The target is a DNA methyltransferase from the Terrabacteria group, possibly a single domain of it.

Target sequence: MDRALAARMLEVVQDIPPGRVATYGDVAARAGSASPRFAGWVLAHLSDETTPWHRVIRADGRLVAALREEQSRRLRTEGVPVDDGRVDLAHYRLRE

Starting nanobody, numbered sequentially along the chain: QVQLQESGGGLVQAGGSLRLSCAAAGRTSRILAMGWFRQAPGKEREFVGTMLLDNDFTYYADSVKGRFIISRDNAKNTVYLQMNSLKPEDTAVYYCAAREGLFSAVKPKTYWGQGTQVTVSS

Folding the sequences together gives this model.
């Protein structure tokens, strides 16, 4: 396993402010990786109680189905609307 | 609330193959990942590999990379472990595992099967 890459991905996620979201591709790119799916694996297996994993969503603006209920709840608490499992990336996506 | 049932274990000669199955039943809609761990006699349970159910991405322990393949059927309630080029050091009880959720107000849960024995003889 590339532990340095996983740590960089977790650091990227930690820096997403409340009220904003990033895609799995955004996390990968900011960590220096071409693998959004590995970013998903890192969050699924290496998150802890401080990790704001709920701020990371799919490139199409949809939430992962298995996480949808809890992720929607946490995003709404931070002022990010979720409609039918979807976030408006044009408005809420983390800027450069 | 999730039950896992492994099958397909057995005795095989070195260089051979086996395919393990794991059927999931119960409230499976919140399962984020499924995969396999193994435990050899006198050793700690170790990671073999997992699949993210959202996108079928798989990740493996270095010791099994290129020899073991995780797959699933279209119904998405059963995962498989195809084990090829088996070595005596692959001898272990193989456990199916399913992870529900991520960290929140409620800790994520891992469900375990009862295990299936794989024995690789010289």
């Amino acid at each position: 396993m590339d532990r340095a890459l996983a740590a960089r991905m977790l650091e990227v996620v930690q820096d997403i402010p409340p009220g904003r979201v990033a895609t799995y591709g955004d996390v990968a790119a900011r960590a220096g990786s071409a693998s959004p799916r590995f970013a998903g694996w890192v969050l699924a297996h290496l998150s802890d109680e401080t990790t704001p994993w709920h701020r990371v969503i799919r490139a199409d603006g949809r939430l992962v189905a298995a996480l949808r209920e809890e992720q929607s709840r946490r995003l709404r608490t931070e002022g990010v609307p979720v409609d039918d499992g979807r976030v408006d990336l044009a408005h809420y996506r983390l800027r450069e | 609330q999730v039950q896992l049932q492994e099958s397909g274990g057995g005795l095989v000669q070195a260089g051979g193959s086996l395919r393990l199955s794991c059927a999931a039943a119960g409230r499976t809609s919140r399962i984020l990942a499924m995969g396999w761990f193994r435990q050899a006699p006198g050793k700690e349970r170790e990671f073999v590999g997992t699949m993210l159910l959202d996108n079928d991405f798989t990740y493996y322990a270095d010791s099994v990379k290129g020899r073991f393949i995780i797959s699933r059927d279209n119904a998405k309630n059963t995962v498989y472990l195809q084990m090829n080029s088996l070595k005596p050091e692959d001898t272990a009880v193989y456990y199916c595992a399913a992870r529900e959720g991520l960290f929140s107000a409620v800790k994520p849960k891992t469900y375990w099967g009862q295990g299936t024995q794989v024995t690789v003889s010289s």

All structures and effects on binding described here come from computer prediction, not from laboratory measurement.

Q: In round 1, binder L32 in CDR1 touches target A44 and L67, and binder N55 in CDR2 touches target R37. Which direction does predicted binding move with L32→R/N55→I?

A: Sharply downward, so the starting design remains the reference, the best so far. No reliable complex emerges. Arginine may suit that nonpolar patch poorly, but either replacement could be responsible.

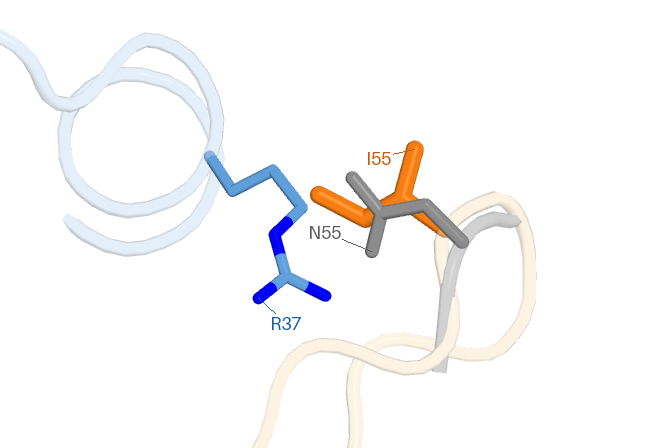
N55→I near target R37, with the old side chain gray, the new one orange and target residues blue. Here and below, any dashes link polar atoms that lie close in one sampled model; the text counts only contacts that most of the models share.

Q: In round 2, binder D54 in CDR2 forms a salt bridge with target R58 and touches target V64. Would D54→V be expected to raise or lower binding?

A: Lower it, most likely by a lot, and the reference stands. The pose becomes uncertain, probably because valine has no charge to pair with R58.

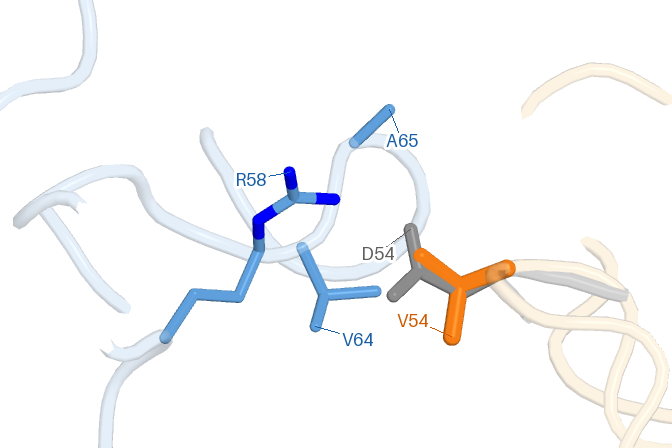
D54→V beside target R58, V64 and A65.

Q: In round 3, binder Y59 in CDR2 contacts target M1, F38 and W41 and hydrogen-bonds to the M1 backbone, while binder S104 in CDR3 meets target E70. Is the Y59→F/S104→A variant predicted to bind less or more avidly than the reference?

A: Far less avidly, and it is dropped. The model cannot place it with confidence. Each replacement removes a hydroxyl, and their effects cannot be separated.

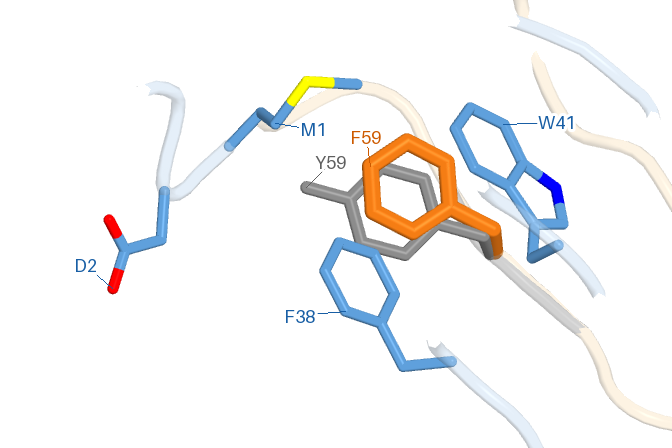
Y59→F with target M1, D2, F38 and W41.

Q: In round 4, binder L52 in CDR2 rests against target G40 and W41. Which way does computed binding move with L52→I?

A: Steeply downward, leaving the reference unchanged. No dependable pose is found. Isoleucine is just as hydrophobic but branches nearer the backbone, which suggests that shape matters against this helix.

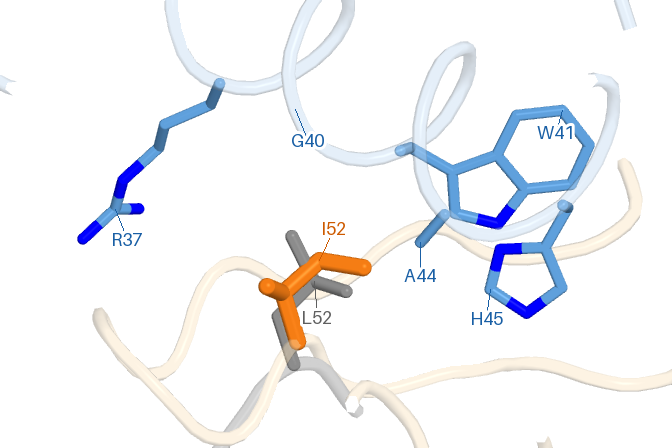
L52→I facing target G40 and W41.

Q: In round 5, binder D54 pairs with target R58 and touches V64. Binder F103 in CDR3 lies against target S47, D48 and E49, its backbone hydrogen-bonding to target W53 and R74. Would D54→E/F103→Q be expected to raise or lower binding?

A: Raise it, most likely, and both replacements enter the new reference. E54 keeps both contacts, while Q103 only grazes target E70 and R74. Elsewhere in CDR3, R99 gains contact with target H45 and a hydrogen bond to its backbone, L102 leaves target A44 and L67, and S104 leaves target E70. Glutamate's longer reach or the resettled loop may help, but neither replacement is tested alone.

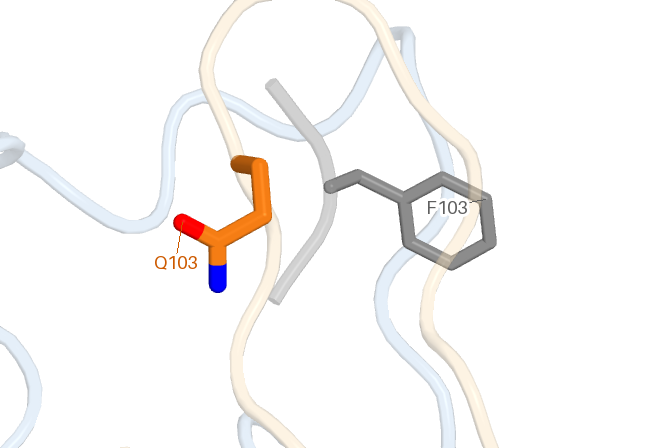
F103→Q, with no target residue near enough to be drawn.

Q: In round 6, binder F57 in CDR2 nestles against target R37, F38 and W41. Should the F57→D variant bind less or more avidly in the model?

A: Much less avidly, so F57 stays. The variant has no trustworthy placement. Aspartate could in principle pair with R37, but probably cannot replace a ring lying among aromatic neighbours.

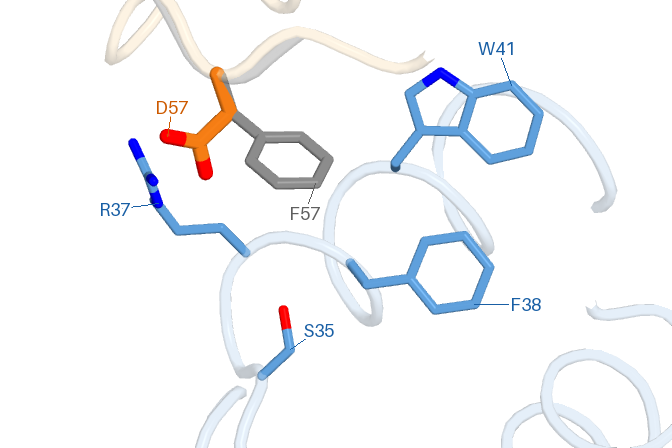
F57→D near target R37, F38 and W41.

Q: Round 7 returns to binder L52, against target G40 and W41. Which direction does predicted binding take with L52→D?

A: Far downward, and leucine is kept. The docking is unresolved. Aspartate branches like leucine, but burying its charge on this nonpolar surface is likely costly.

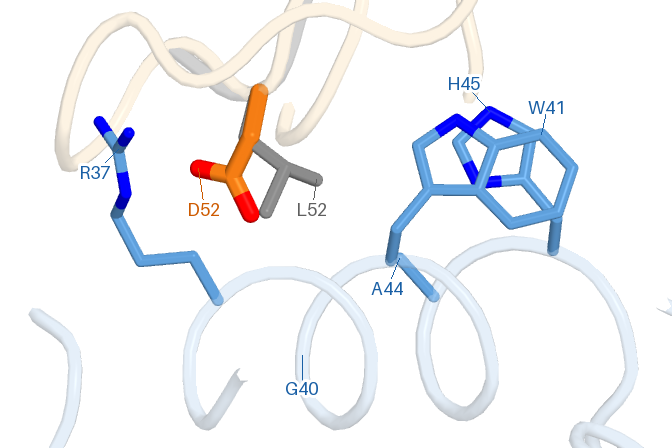
L52→D by target G40, W41 and A44.

Q: In round 8, binder S104 now only brushes target R74. Relative to the reference, would S104→N be expected to raise or lower binding?

A: Neither; it would likely leave binding about the same, and serine stays. N104 makes no lasting target contact, suggesting that this side chain contributes little.

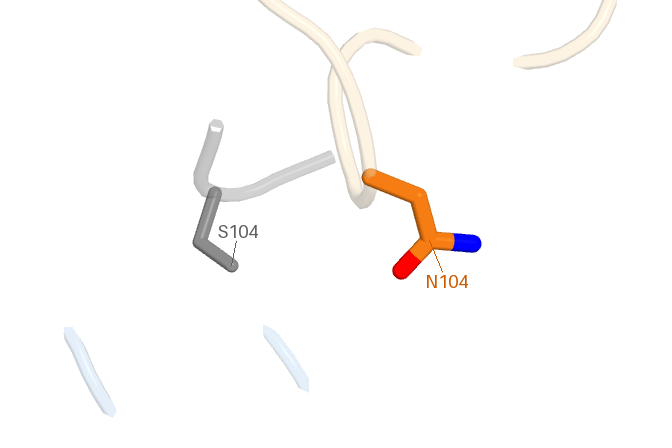
S104→N, with no target residue in drawing range.

Q: In round 9, binder T50 in CDR2 hydrogen-bonds to target W41 and H45 and leans on H45, while binder L52 covers target G40 and W41. Is the T50→S/L52→H variant predicted to bind less or more avidly?

A: Far less avidly, and neither replacement is kept. S50 preserves threonine's contacts and binder Y59 regains its bond to the target M1 backbone, but H52 touches only G40. Losing the contact with W41 is a plausible cause, though the missing threonine methyl could also matter.

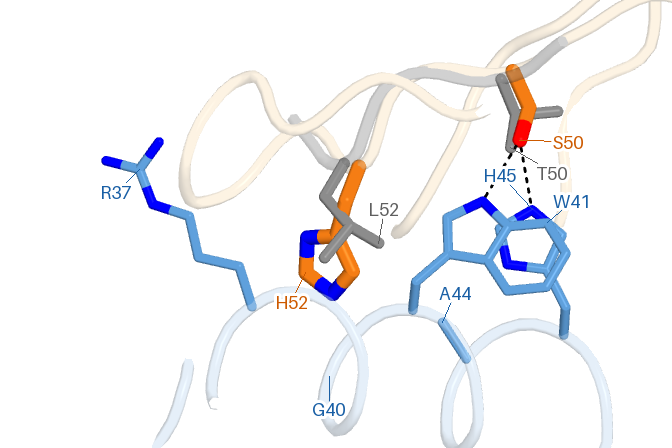
T50→S/L52→H with target G40, W41 and H45.

Q: Round 10 changes only binder T50, the hydrogen-bond partner of target W41 and H45. Where does modelled binding go with T50→V?

A: Sharply downward, so the reference holds. No convincing complex forms. Valine has nearly the same shape but no hydroxyl, which points to the hydrogen bonds as important.

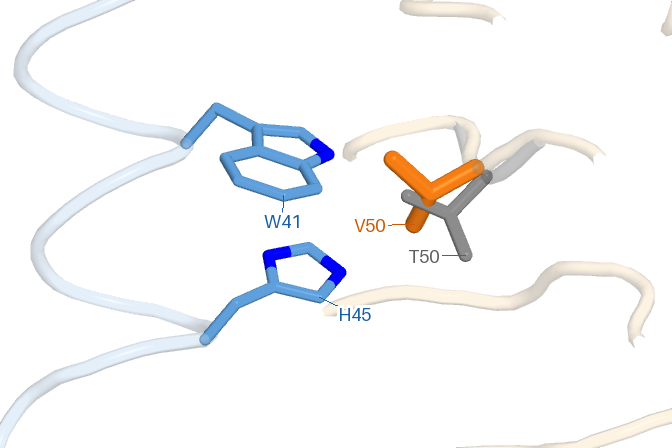
T50→V next to target W41 and H45.

Q: In round 11, binder Y59 lies against target F38 and W41. Would Y59→R be expected to raise or lower binding?

A: Lower it, most likely by a wide margin, and tyrosine remains. The pose is in doubt. A flexible, charged chain probably fits this aromatic patch less well than tyrosine does.

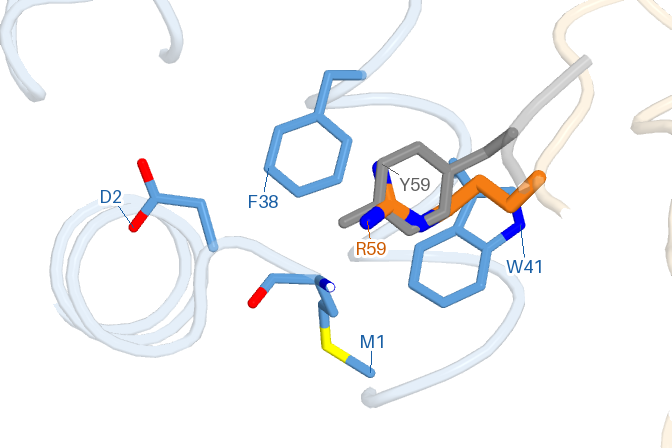
Y59→R near target M1, D2, F38 and W41.

Q: Round 12 revisits binder L52 and its contact with target G40 and W41. Is the L52→F variant computed to bind less or more avidly?

A: Much less avidly, and it is set aside. No firm placement is found. The ring may be too bulky; with isoleucine, aspartate and histidine also faring badly, the site appears to need both leucine's shape and its nonpolar character.

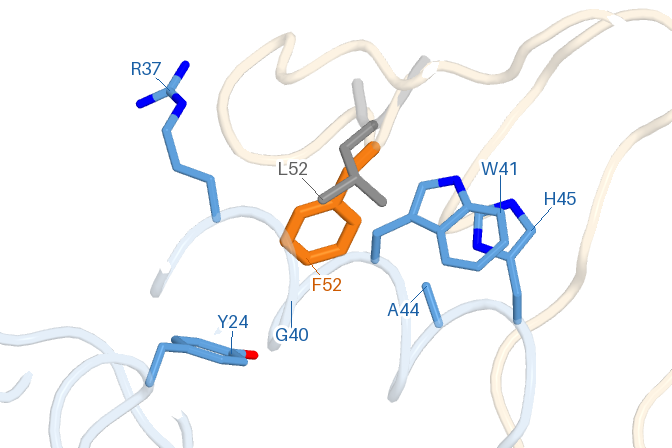
L52→F among target Y24, G40, W41 and A44.

Q: In round 13, binder E54 holds the salt bridge to target R58 and touches target V64. Which direction does predicted binding move with E54→G?

A: Steeply downward, so glutamate stays. The model settles on no clear pose. Like valine earlier, glycine cannot pair with R58, strengthening the case for an acid here.

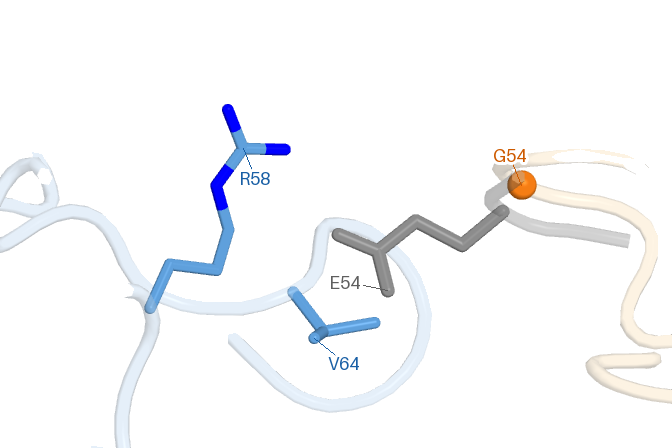
E54→G beside target R58 and V64.

Q: In round 14, binder R99 touches target H45 and hydrogen-bonds to the backbone of target A44 and H45, while binder S104 skims target R74. Would R99→I/S104→V be expected to raise or lower binding?

A: Lower it greatly, most likely, and the reference is retained. The complex is poorly defined. Isoleucine's side chain cannot hydrogen-bond, making it the likelier cause, though valine may contribute.

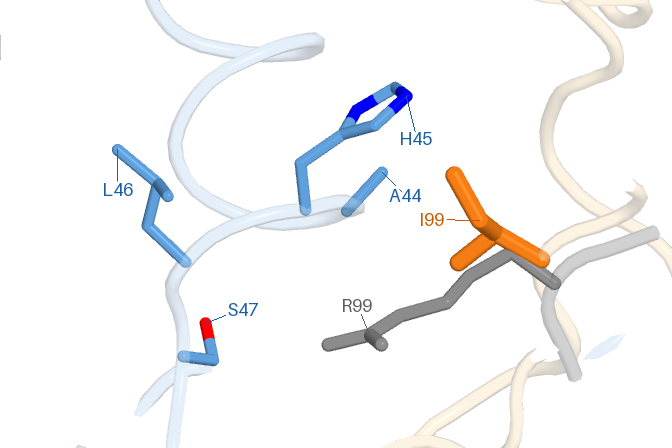
R99→I near target A44, H45, L46 and S47.

Q: In round 15, binder F57 contacts target R37, F38 and W41, and binder L102 in CDR3 contacts target S47 and W53. Is the F57→M/L102→W variant predicted to bind less or more avidly?

A: Far less avidly, and both replacements are discarded. No credible docking results. Losing the ring at 57, crowding at 102 or both could explain it.

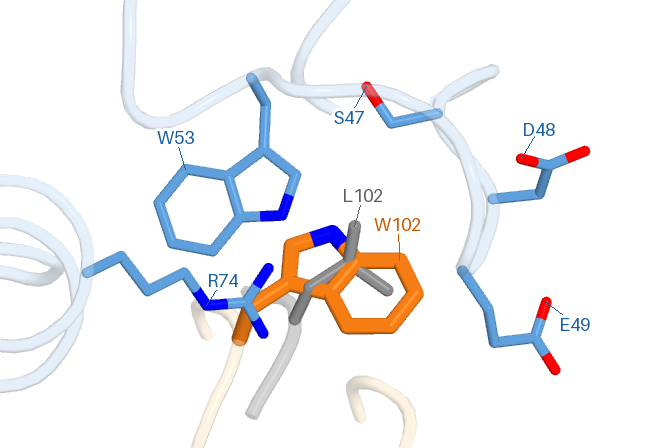
L102→W with target S47, D48, E49 and W53.

Q: Round 16 changes only binder L102, which sits against target S47 and W53. Which way does computed binding move with L102→F?

A: Upward, making this the new reference. F102 keeps target W53 and trades S47 for D48 and E49. Its ring probably covers more of the surface that binder F103 occupied at the start.

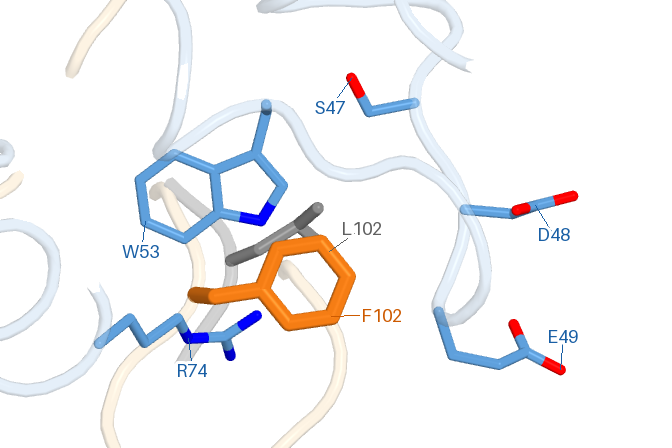
L102→F with target S47, D48, E49 and W53.

The best design overall carries D54→E/L102→F/F103→Q. Its modelled interface is confident, and it is predicted to bind far better than the starting nanobody.

Final sequence: QVQLQESGGGLVQAGGSLRLSCAAAGRTSRILAMGWFRQAPGKEREFVGTMLLENDFTYYADSVKGRFIISRDNAKNTVYLQMNSLKPEDTAVYYCAAREGFQSAVKPKTYWGQGTQVTVSS

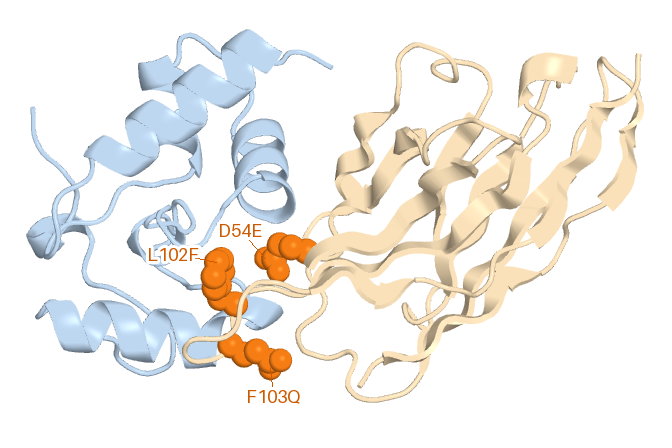
The whole final complex, with the target pale blue, the binder pale orange and the changed side chains as orange spheres.

The predictions favor a binder that surrounds target W41, using framework F47 and CDR2 residues T50, L52, F57 and Y59. They favor a hydroxyl at binder 50 for target W41 and H45, leucine at 52 against target G40 and W41, aromatic rings at 57 and 59 beside target F38, and an acid at 54 for target R58. In CDR3, phenylalanine at 102 suits target D48, E49 and W53, and R99 bonds to the target A44 backbone, while 104 tolerates serine or asparagine.

Binder L32 against target A44 and L67 and binder N55 against target R37 also persist, though neither is tested alone, as does the untested salt bridge from binder R30 to target E69. The predictions argue against putting charge at binder 52, 57 or 59, removing the acid at 54, or assuming that a near match, such as isoleucine for L52 or valine for T50, will do.